# Mutating a nanobody against a YbaB/EbfC family protein

The surface this nanobody covers is mostly β-strand, with an adjoining loop and one side of a helix. It belongs to a YbaB/EbfC DNA-binding family protein from Agrococcus, and it mixes aromatic rings, small side chains and charged groups.

Target sequence: MSKKTGEAATNKAQELVRAQLADAKTEAFVDDGMLFLTATIERDGEELAASHAYTLDSMRPEELATAARDVANRVLQQLQSRD

Starting nanobody (VHH): QVQLVESGGGLVQAGGSLRLSCAASGRTDSIAAMGWFRQAQGKEREFVATIYLRNGYTYYTNSVKGRFTISRDDATNTVYLQMNSLKPEDTAIYYCAAMEPRPSFWFDDESDYDYWGQGTQVTVSS

Predicted structure:
Amino acid sequence: MSKKTGEAATNKAQELVRAQLADAKTEAFVDDGMLFLTATIERDGEELAASHAYTLDSMRPEELATAARDVANRVLQQLQSRD
Amino acid sequence: QVQLVESGGGLVQAGGSLRLSCAASGRTDSIAAMGWFRQAQGKEREFVATIYLRNGYTYYTNSVKGRFTISRDDATNTVYLQMNSLKPEDTAIYYCAAMEPRPSFWFDDESDYDYWGQGTQVTVSS
Repeated sequence: MSKKTGEAATNKAQELVRAQLADAKTEAFVDDGMLFLTATIERDGEELAASHAYTLDSMRPEELATAARDVANRVLQQLQSRD
Repeated sequence: QVQLVESGGGLVQAGGSLRLSCAASGRTDSIAAMGWFRQAQGKEREFVATIYLRNGYTYYTNSVKGRFTISRDDATNTVYLQMNSLKPEDTAIYYCAAMEPRPSFWFDDESDYDYWGQGTQVTVSS
């Protein structure tokens, strides 16, 4: 049962990250009630990444979307600072 | 209260290796993650690597991936940073940092870390 809830959260988080950052490699997993979410892109042979962890027990669905957006934005900020 | 003590810094030629150690003492049962930051002269302190202690998950800054490995010894509350293929750009003071459990955190944000060591100097000569 809890594996199904964790899989749904990881799948949704990855979808939301890719909605903001279409070419991102995303890694999401749940361990002991924490969601670990990482997004990575490659540009000109360089990897840009961000990784964040969240407590799921306190996370509402709209907070999941905010978390995914925050991870994607942190990667985008790194990309913009290259220019 | 948590105290962190780094060791293992020194002078090494480019291409060489060093292993840093960080021993934690005090209320170590309250540590969720331990990691390393570094500060080169004239620059801001930057994230290097962190390990989440409960599940062993590791996260690295891009410039050290493949060269540095963070690991831990659960029995001794000690975290290690194995630094291989060292470059002059790796020259810095390396700080150990630890964080208490948080509802959310960024691995690479120093403001999320509660405890800091005094630092150990790593100098990589060309």

Residues are numbered sequentially along each chain, not by an antibody scheme. The nanobody's CDR2 loop lies over target Phe29, Asp31, Asp32 and Phe36, while CDR3 follows the target strand from Ser51 to Thr55 and reaches Asp70 and Arg74 on the helix. All structures and outcomes here are computational predictions that only experiments could confirm.

Each candidate adds mutations to the best design so far and is compared with it.

## W106L

Nanobody Trp106, in CDR3, spans strand and helix, lying against target Ser51, His52, Asp70, Val71 and Arg74. The mutation swaps its double ring for leucine.

The candidate is far inferior by the score, and the starting design stays. No reliable bound arrangement is predicted. Leucine is hydrophobic too, but it probably lacks the reach and flat face that suit this spot.

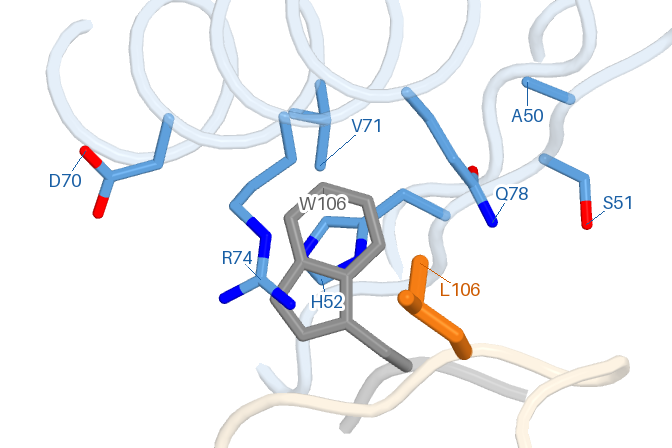
W106L near target His52, Asp70 and Arg74, with the old side chain gray, the new one orange and target residues blue. Only one of the repeated predictions is pictured each time, with dashes for its possible hydrogen bonds; the text follows the consensus of the predictions, so the two can differ.

## Y59F, S104R and D108Q

In CDR2, Tyr59 rests on target Ala50 and Ser51 and hydrogen-bonds to the backbone of Ala49 and Ala50. In CDR3, Ser104 touches target Tyr54, and Asp108 forms a salt bridge with target Arg74.

By the score this combination is superior, and all three mutations are carried forward. Phe59 gives up the hydrogen bonds but lies against target Ala49, Ala50 and Ser51. Arg104 adds contact with target His52 and a salt bridge to Asp70. Gln108 hydrogen-bonds to the target backbone at Ala49 and Ser51, while neighboring Asp109 takes over the bridge to Arg74. CDR3 seems to gain attachments without leaving that charge unpaired, although no single mutation can be credited.

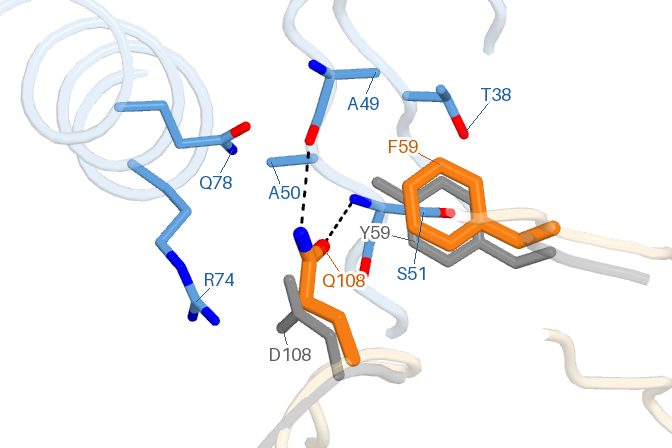
Y59F and D108Q beside target Ala49, Ala50, Ser51 and Arg74.

## F105Q

Phe105 of CDR3 covers target Met34 and Ala53, and its backbone hydrogen-bonds to His52 and Ala53. Glutamine puts a polar amide in place of the ring.

The result is inferior by the score and is set aside. Gln105 keeps the backbone bond to target Ala53 but loses the one to His52, along with the side-chain packing. An amide is probably a poor cover for this nonpolar patch.

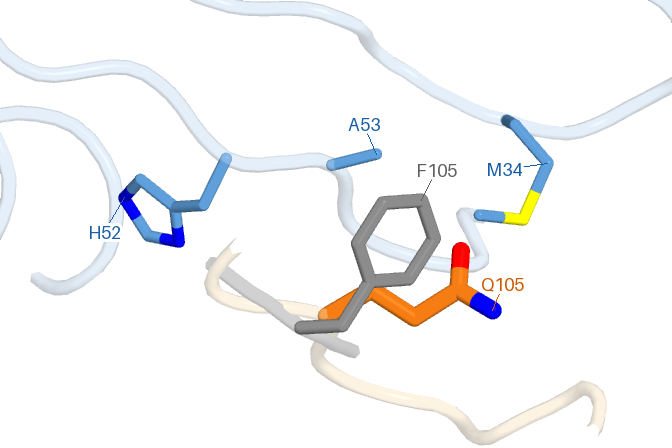
F105Q with target Met34, His52 and Ala53.

## F105I

The same phenylalanine, over target Met34 and Ala53, now becomes a branched hydrophobic residue.

The score is essentially unchanged, so Phe105 stays. Ile105 touches both target residues and keeps the backbone bond to Ala53, though contacts shift elsewhere, including loss of the bridge from Arg104 to target Asp70. Taken with the glutamine result, this suggests that nonpolar packing matters more here than aromaticity.

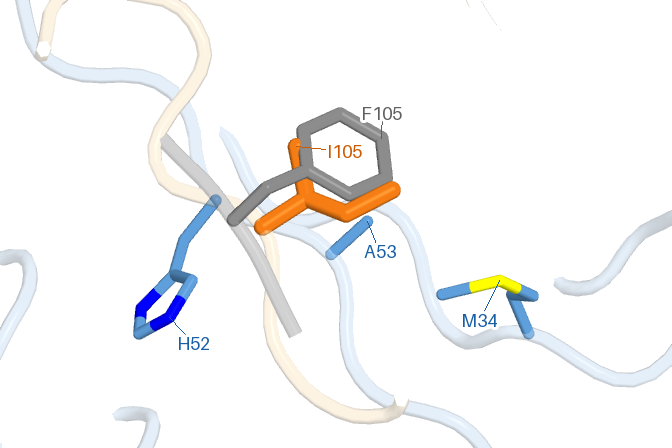
F105I with target Met34, His52 and Ala53.

## P103V and D109N

Both positions are in CDR3. Pro103 makes backbone hydrogen bonds with target Thr55, and Asp109 supplies the salt bridge to target Arg74.

This pair proves far inferior by the score, yields no dependable complex and is discarded. Valine lacks the ring that restrains proline's backbone, and asparagine has no charge to offer arginine. A looser loop, a missing bridge or both could be responsible.

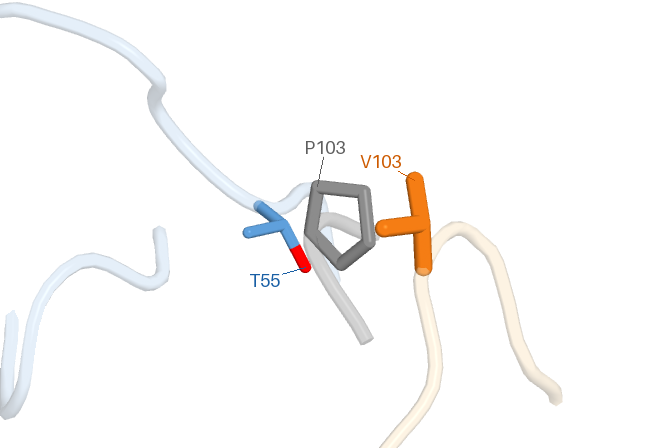
P103V next to target Thr55.

## R104K and D109W

Arg104 touches target His52 and Tyr54 and pairs with Asp70, while Asp109 pairs with target Arg74. One mutation preserves charge, and the other trades it for bulk.

The score marks the candidate as far inferior, and neither mutation is kept. Lys104 reproduces arginine's contacts. Trp109 leans on target Arg74 without a salt bridge, and Gln108 loses touch with that residue. Position 109 is therefore the likelier cause, though it is not tested alone.

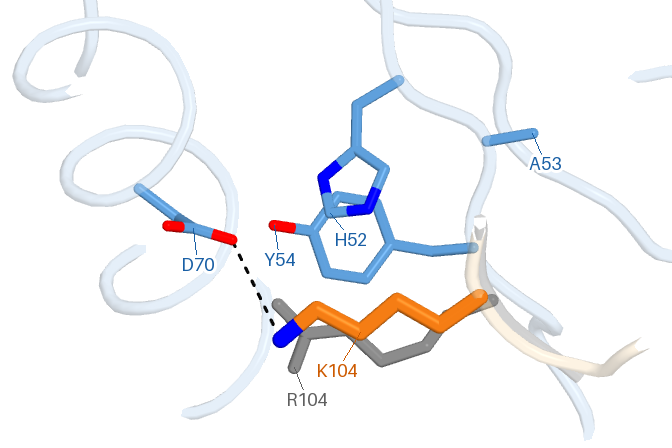
R104K among target His52, Tyr54 and Asp70.

## N55L

Asn55 in CDR2 sits against target Asp31 and hydrogen-bonds to it. Leucine has a similar shape but is nonpolar.

This single mutation is far inferior by the score, so asparagine remains. The prediction finds no convincing placement for the nanobody. Leucine's side chain cannot donate a hydrogen bond, and it would probably shield the target's carboxylate from water without offering it a partner.

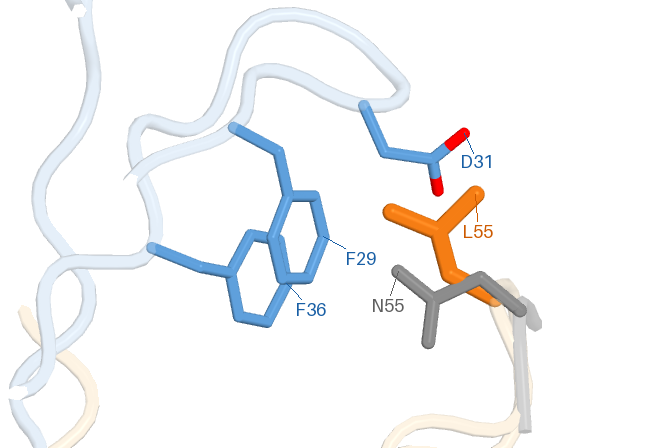
N55L overlaid on the earlier design's pose, near target Phe29, Asp31 and Phe36.

## Y52S and Y57H

Two CDR2 tyrosines change together. Tyr52 lies on target Phe36, while Tyr57 lies on target Phe29 and hydrogen-bonds to Thr38 and Ser51.

Far inferior by the score, the candidate is dropped, and its binding mode is too uncertain to describe. Serine removes one ring and histidine makes the other smaller and more polar, which plausibly leaves the target's two phenylalanines poorly covered.

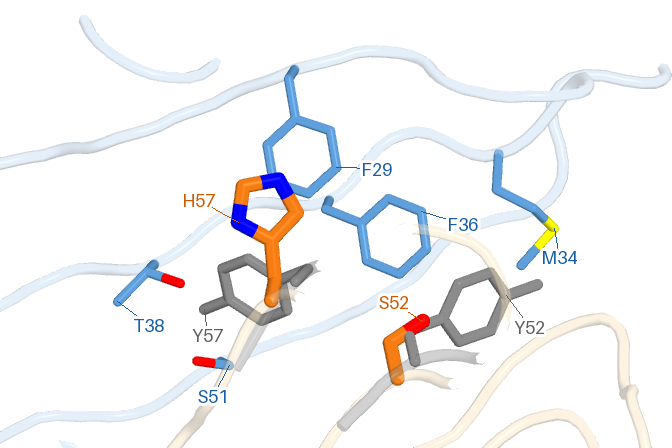
Y52S and Y57H near target Phe29, Phe36 and Thr38.

## Y57F and E100R

Tyr57, with its ring on target Phe29 and its hydrogen bonds to Thr38 and Ser51, loses only its hydroxyl. Glu100 in CDR3, which has no steady target contact, reverses its charge.

The pair is superior by the score and becomes the best design so far. Phe57 gives up the hydrogen bonds and meets both target Phe29 and Phe36, so a plain ring appears to suit this aromatic patch. Arg100 makes no steady contact either, but it might act through loop shape or overall charge, so the gain cannot be assigned to Phe57 alone.

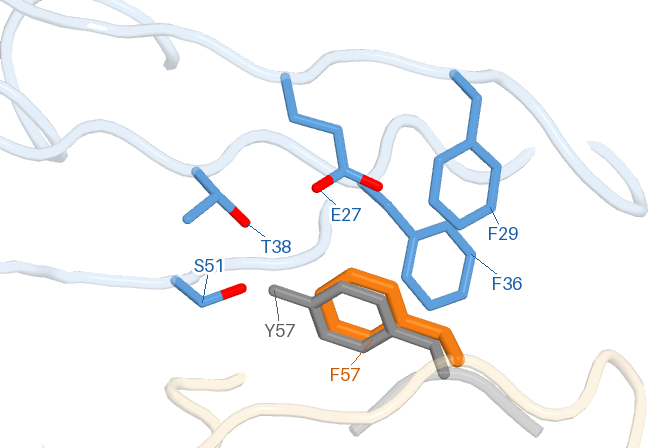
Y57F with target Phe29, Phe36, Thr38 and Ser51.

## F59Y, F105Y and Q108D

Phe59 now covers target Thr38, Ala49, Ala50 and Ser51, and Phe105 covers target Met34 and Ala53. Gln108 touches target Ala50 and Arg74 and bonds to the backbone of Ala49 and Ser51. Two mutations restore starting residues, and F105Y adds a hydroxyl.

Together they are far inferior by the score, and none is adopted. Tyr59 regains a hydrogen bond to target Ala49, and Tyr105 keeps its packing. Asp108 pairs with target Arg74 but drops the bonds to the strand, and nanobody Phe107 loses its backbone bond to target Ser51. A weaker hold on the strand is a reasonable explanation.

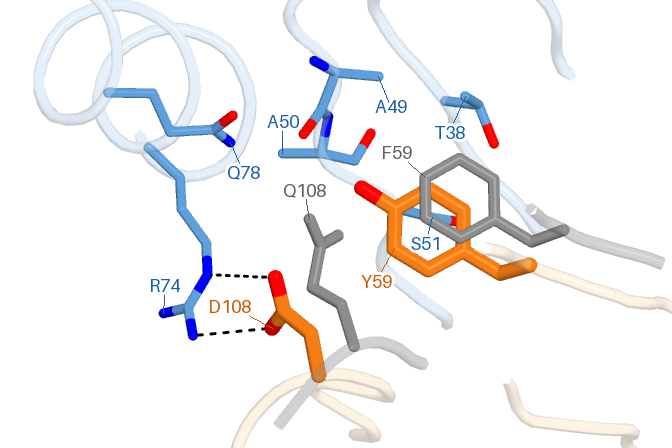
F59Y and Q108D beside target Ala49, Ala50, Ser51 and Arg74.

## W106Y

Trp106 at this stage touches target Ala50, Ser51, His52, Asp70, Val71 and Arg74. Tyrosine offers a smaller ring tipped with a hydroxyl.

The score rates this candidate superior, and Tyr106 is carried forward. It lies against target His52 and Tyr54 and hydrogen-bonds to Asp70. In CDR2, Tyr52 also gains contacts with target Asp32 and Met34, though a few polar bonds elsewhere disappear. Tyrosine touches fewer residues than tryptophan, so fit seems to count for more than coverage: it keeps the aromatic face that leucine lacks and gives the aspartate a partner.

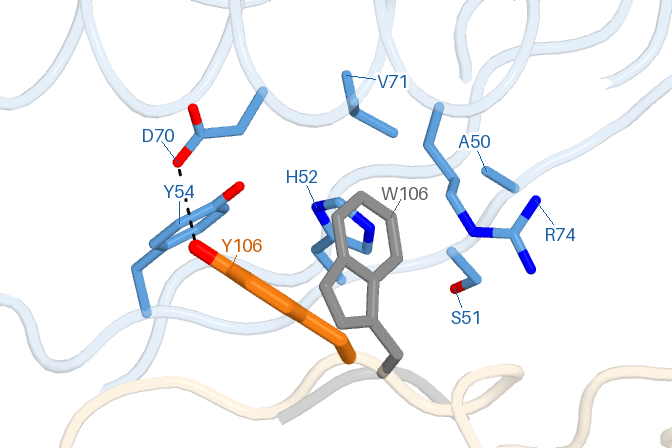
W106Y among target His52, Tyr54, Asp70 and Arg74.

## F59Y

This time the hydroxyl returns to position 59 alone, where phenylalanine covers target Thr38, Ala49, Ala50 and Ser51.

The two designs are about level by the score, and Phe59 is retained. Tyr59 keeps most of the packing and hydrogen-bonds to the target backbone at Ala49 and Ala50. Those bonds may only repay the cost of taking the hydroxyl out of water. The result also suggests that position 59 is not the main cause of either the earlier gain with Y59F or the loss with F59Y.

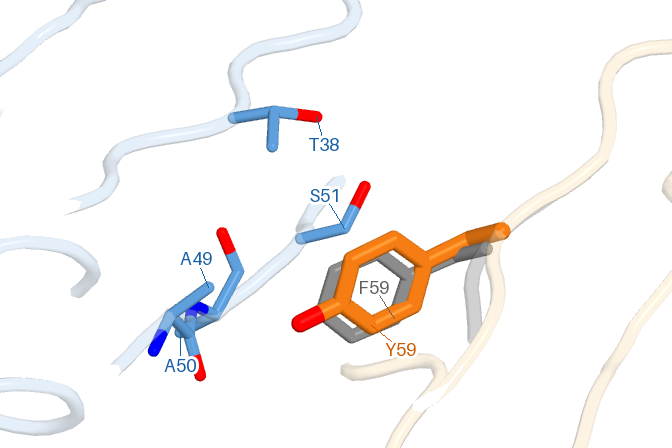
F59Y over target Thr38, Ala49, Ala50 and Ser51.

## F59V and P103H

Phe59, spread over the target's Thr38 and Ala49 to Ser51, shrinks to valine. Pro103, whose backbone bonds to target Thr55, becomes histidine.

This candidate comes out inferior by the score and is not kept. Val59 reaches only target Ser51, and His103 preserves part of the bonding to Thr55. Nanobody Phe107 also loses its hold on target Phe36 and Ser51, hinting that one or both mutations unsettle the neighboring packing.

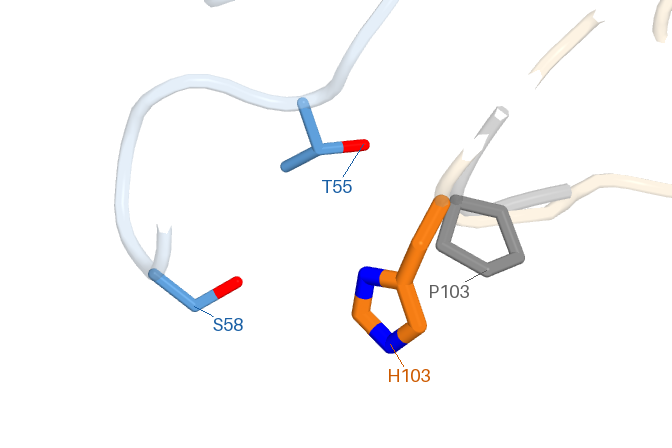
P103H near target Thr55 and Ser58.

## Y52D, F59L and R104Y

Tyr52 hydrogen-bonds to target Asp32 and lies against Met34 and Phe36. Phe59 covers target Thr38 and Ala49 to Ser51, and Arg104 now touches only target Tyr54.

The triple mutant is far inferior by the score and is rejected, with no credible complex predicted. Asp52 would bring a negative charge close to target Asp32 while removing a ring from a hydrophobic patch. That is a plausible cause, but the other two mutations may contribute.

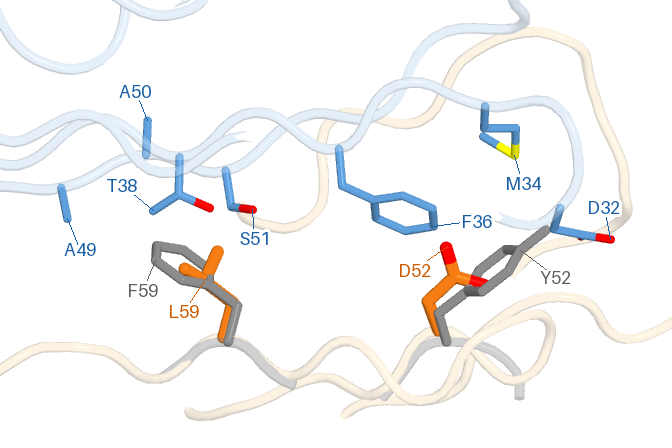
Y52D and F59L overlaid on the earlier design's pose, near target Asp32, Phe36 and Ala50.

## F107R

Phe107 of CDR3 nestles among target Phe36, Ser51, His52 and Ala53 and shares a backbone hydrogen bond with Ser51. Arginine introduces a long, charged side chain.

By the score it is far inferior, so phenylalanine stays. No trustworthy bound structure emerges. None of those target neighbors is acidic, so arginine would probably bury an unpaired charge where the ring fits well.

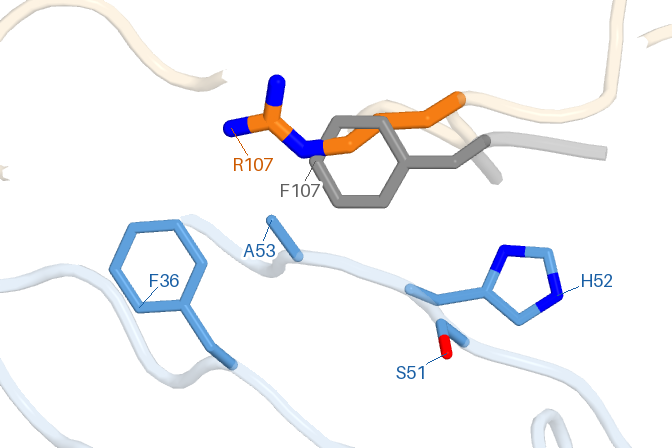
F107R among target Phe36, Ser51, His52 and Ala53.

## Y52M and F59A

Tyr52, on target Asp32, Met34 and Phe36, becomes a flexible methionine. Phe59, on target Thr38 and Ala49 to Ser51, is cut back to alanine.

The outcome is far inferior by the score, and both mutations are discarded. Met52 still meets target Met34 and Phe36 but loses the hydrogen bond to Asp32, and Ala59 only grazes target Ser51. Nanobody Phe107 again parts from target Phe36, as in the Val59 candidate, suggesting that a large residue at 59 helps support it.

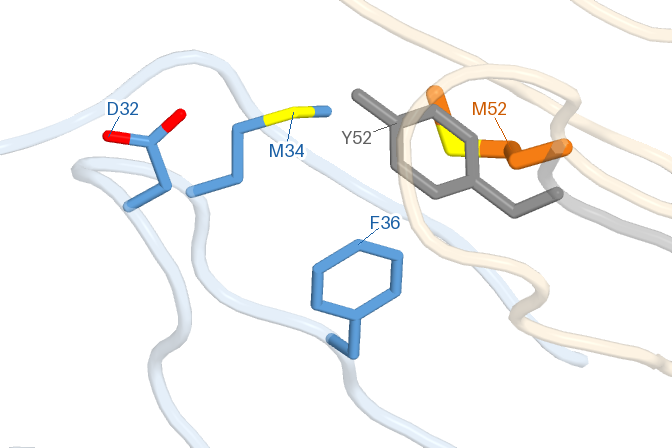
Y52M with target Asp32, Met34 and Phe36.

## What the predictions favor on this target

The best design overall is the W106Y candidate, which carries Y57F, Y59F, E100R, S104R, W106Y and D108Q. It is far superior to the start by the score, and its interface is predicted with confidence.

Final nanobody: QVQLVESGGGLVQAGGSLRLSCAASGRTDSIAAMGWFRQAQGKEREFVATIYLRNGFTFYTNSVKGRFTISRDDATNTVYLQMNSLKPEDTAIYYCAAMRPRPRFYFQDESDYDYWGQGTQVTVSS

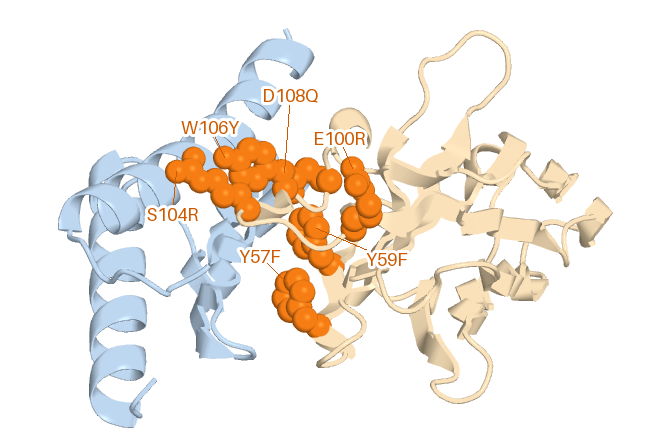
The final complex, with the target pale blue, the nanobody pale orange and side chains that differ from the start as orange spheres.

The predictions favor aromatic cover for the target's strands, supplied by nanobody Tyr52, Phe57, Phe107 and either phenylalanine or tyrosine at 59. Position 105 suits a hydrophobic side chain over target Met34 and Ala53, with isoleucine doing about as well as phenylalanine. At 106, tyrosine is preferred, combining a ring with a hydrogen bond to target Asp70.

Around these rings, the modelled interface relies on matched polar groups. Nanobody Asn55 serves target Asp31, Arg54 pairs with target Asp32, and Asp109 pairs with target Arg74. Pro103, Phe105, Phe107 and Gln108 tie CDR3 to the target backbone. Support for Pro103, Gln108 and Asp109, as for Arg100 and Arg104, comes only from combined mutations.

The changes to avoid, on these predictions, are leucine at 55 or 106, glutamine at 105 and arginine at 107. Losing the rings at 52 and 59, or the negative charge at 109, also looks unfavorable, though each occurs only alongside other mutations.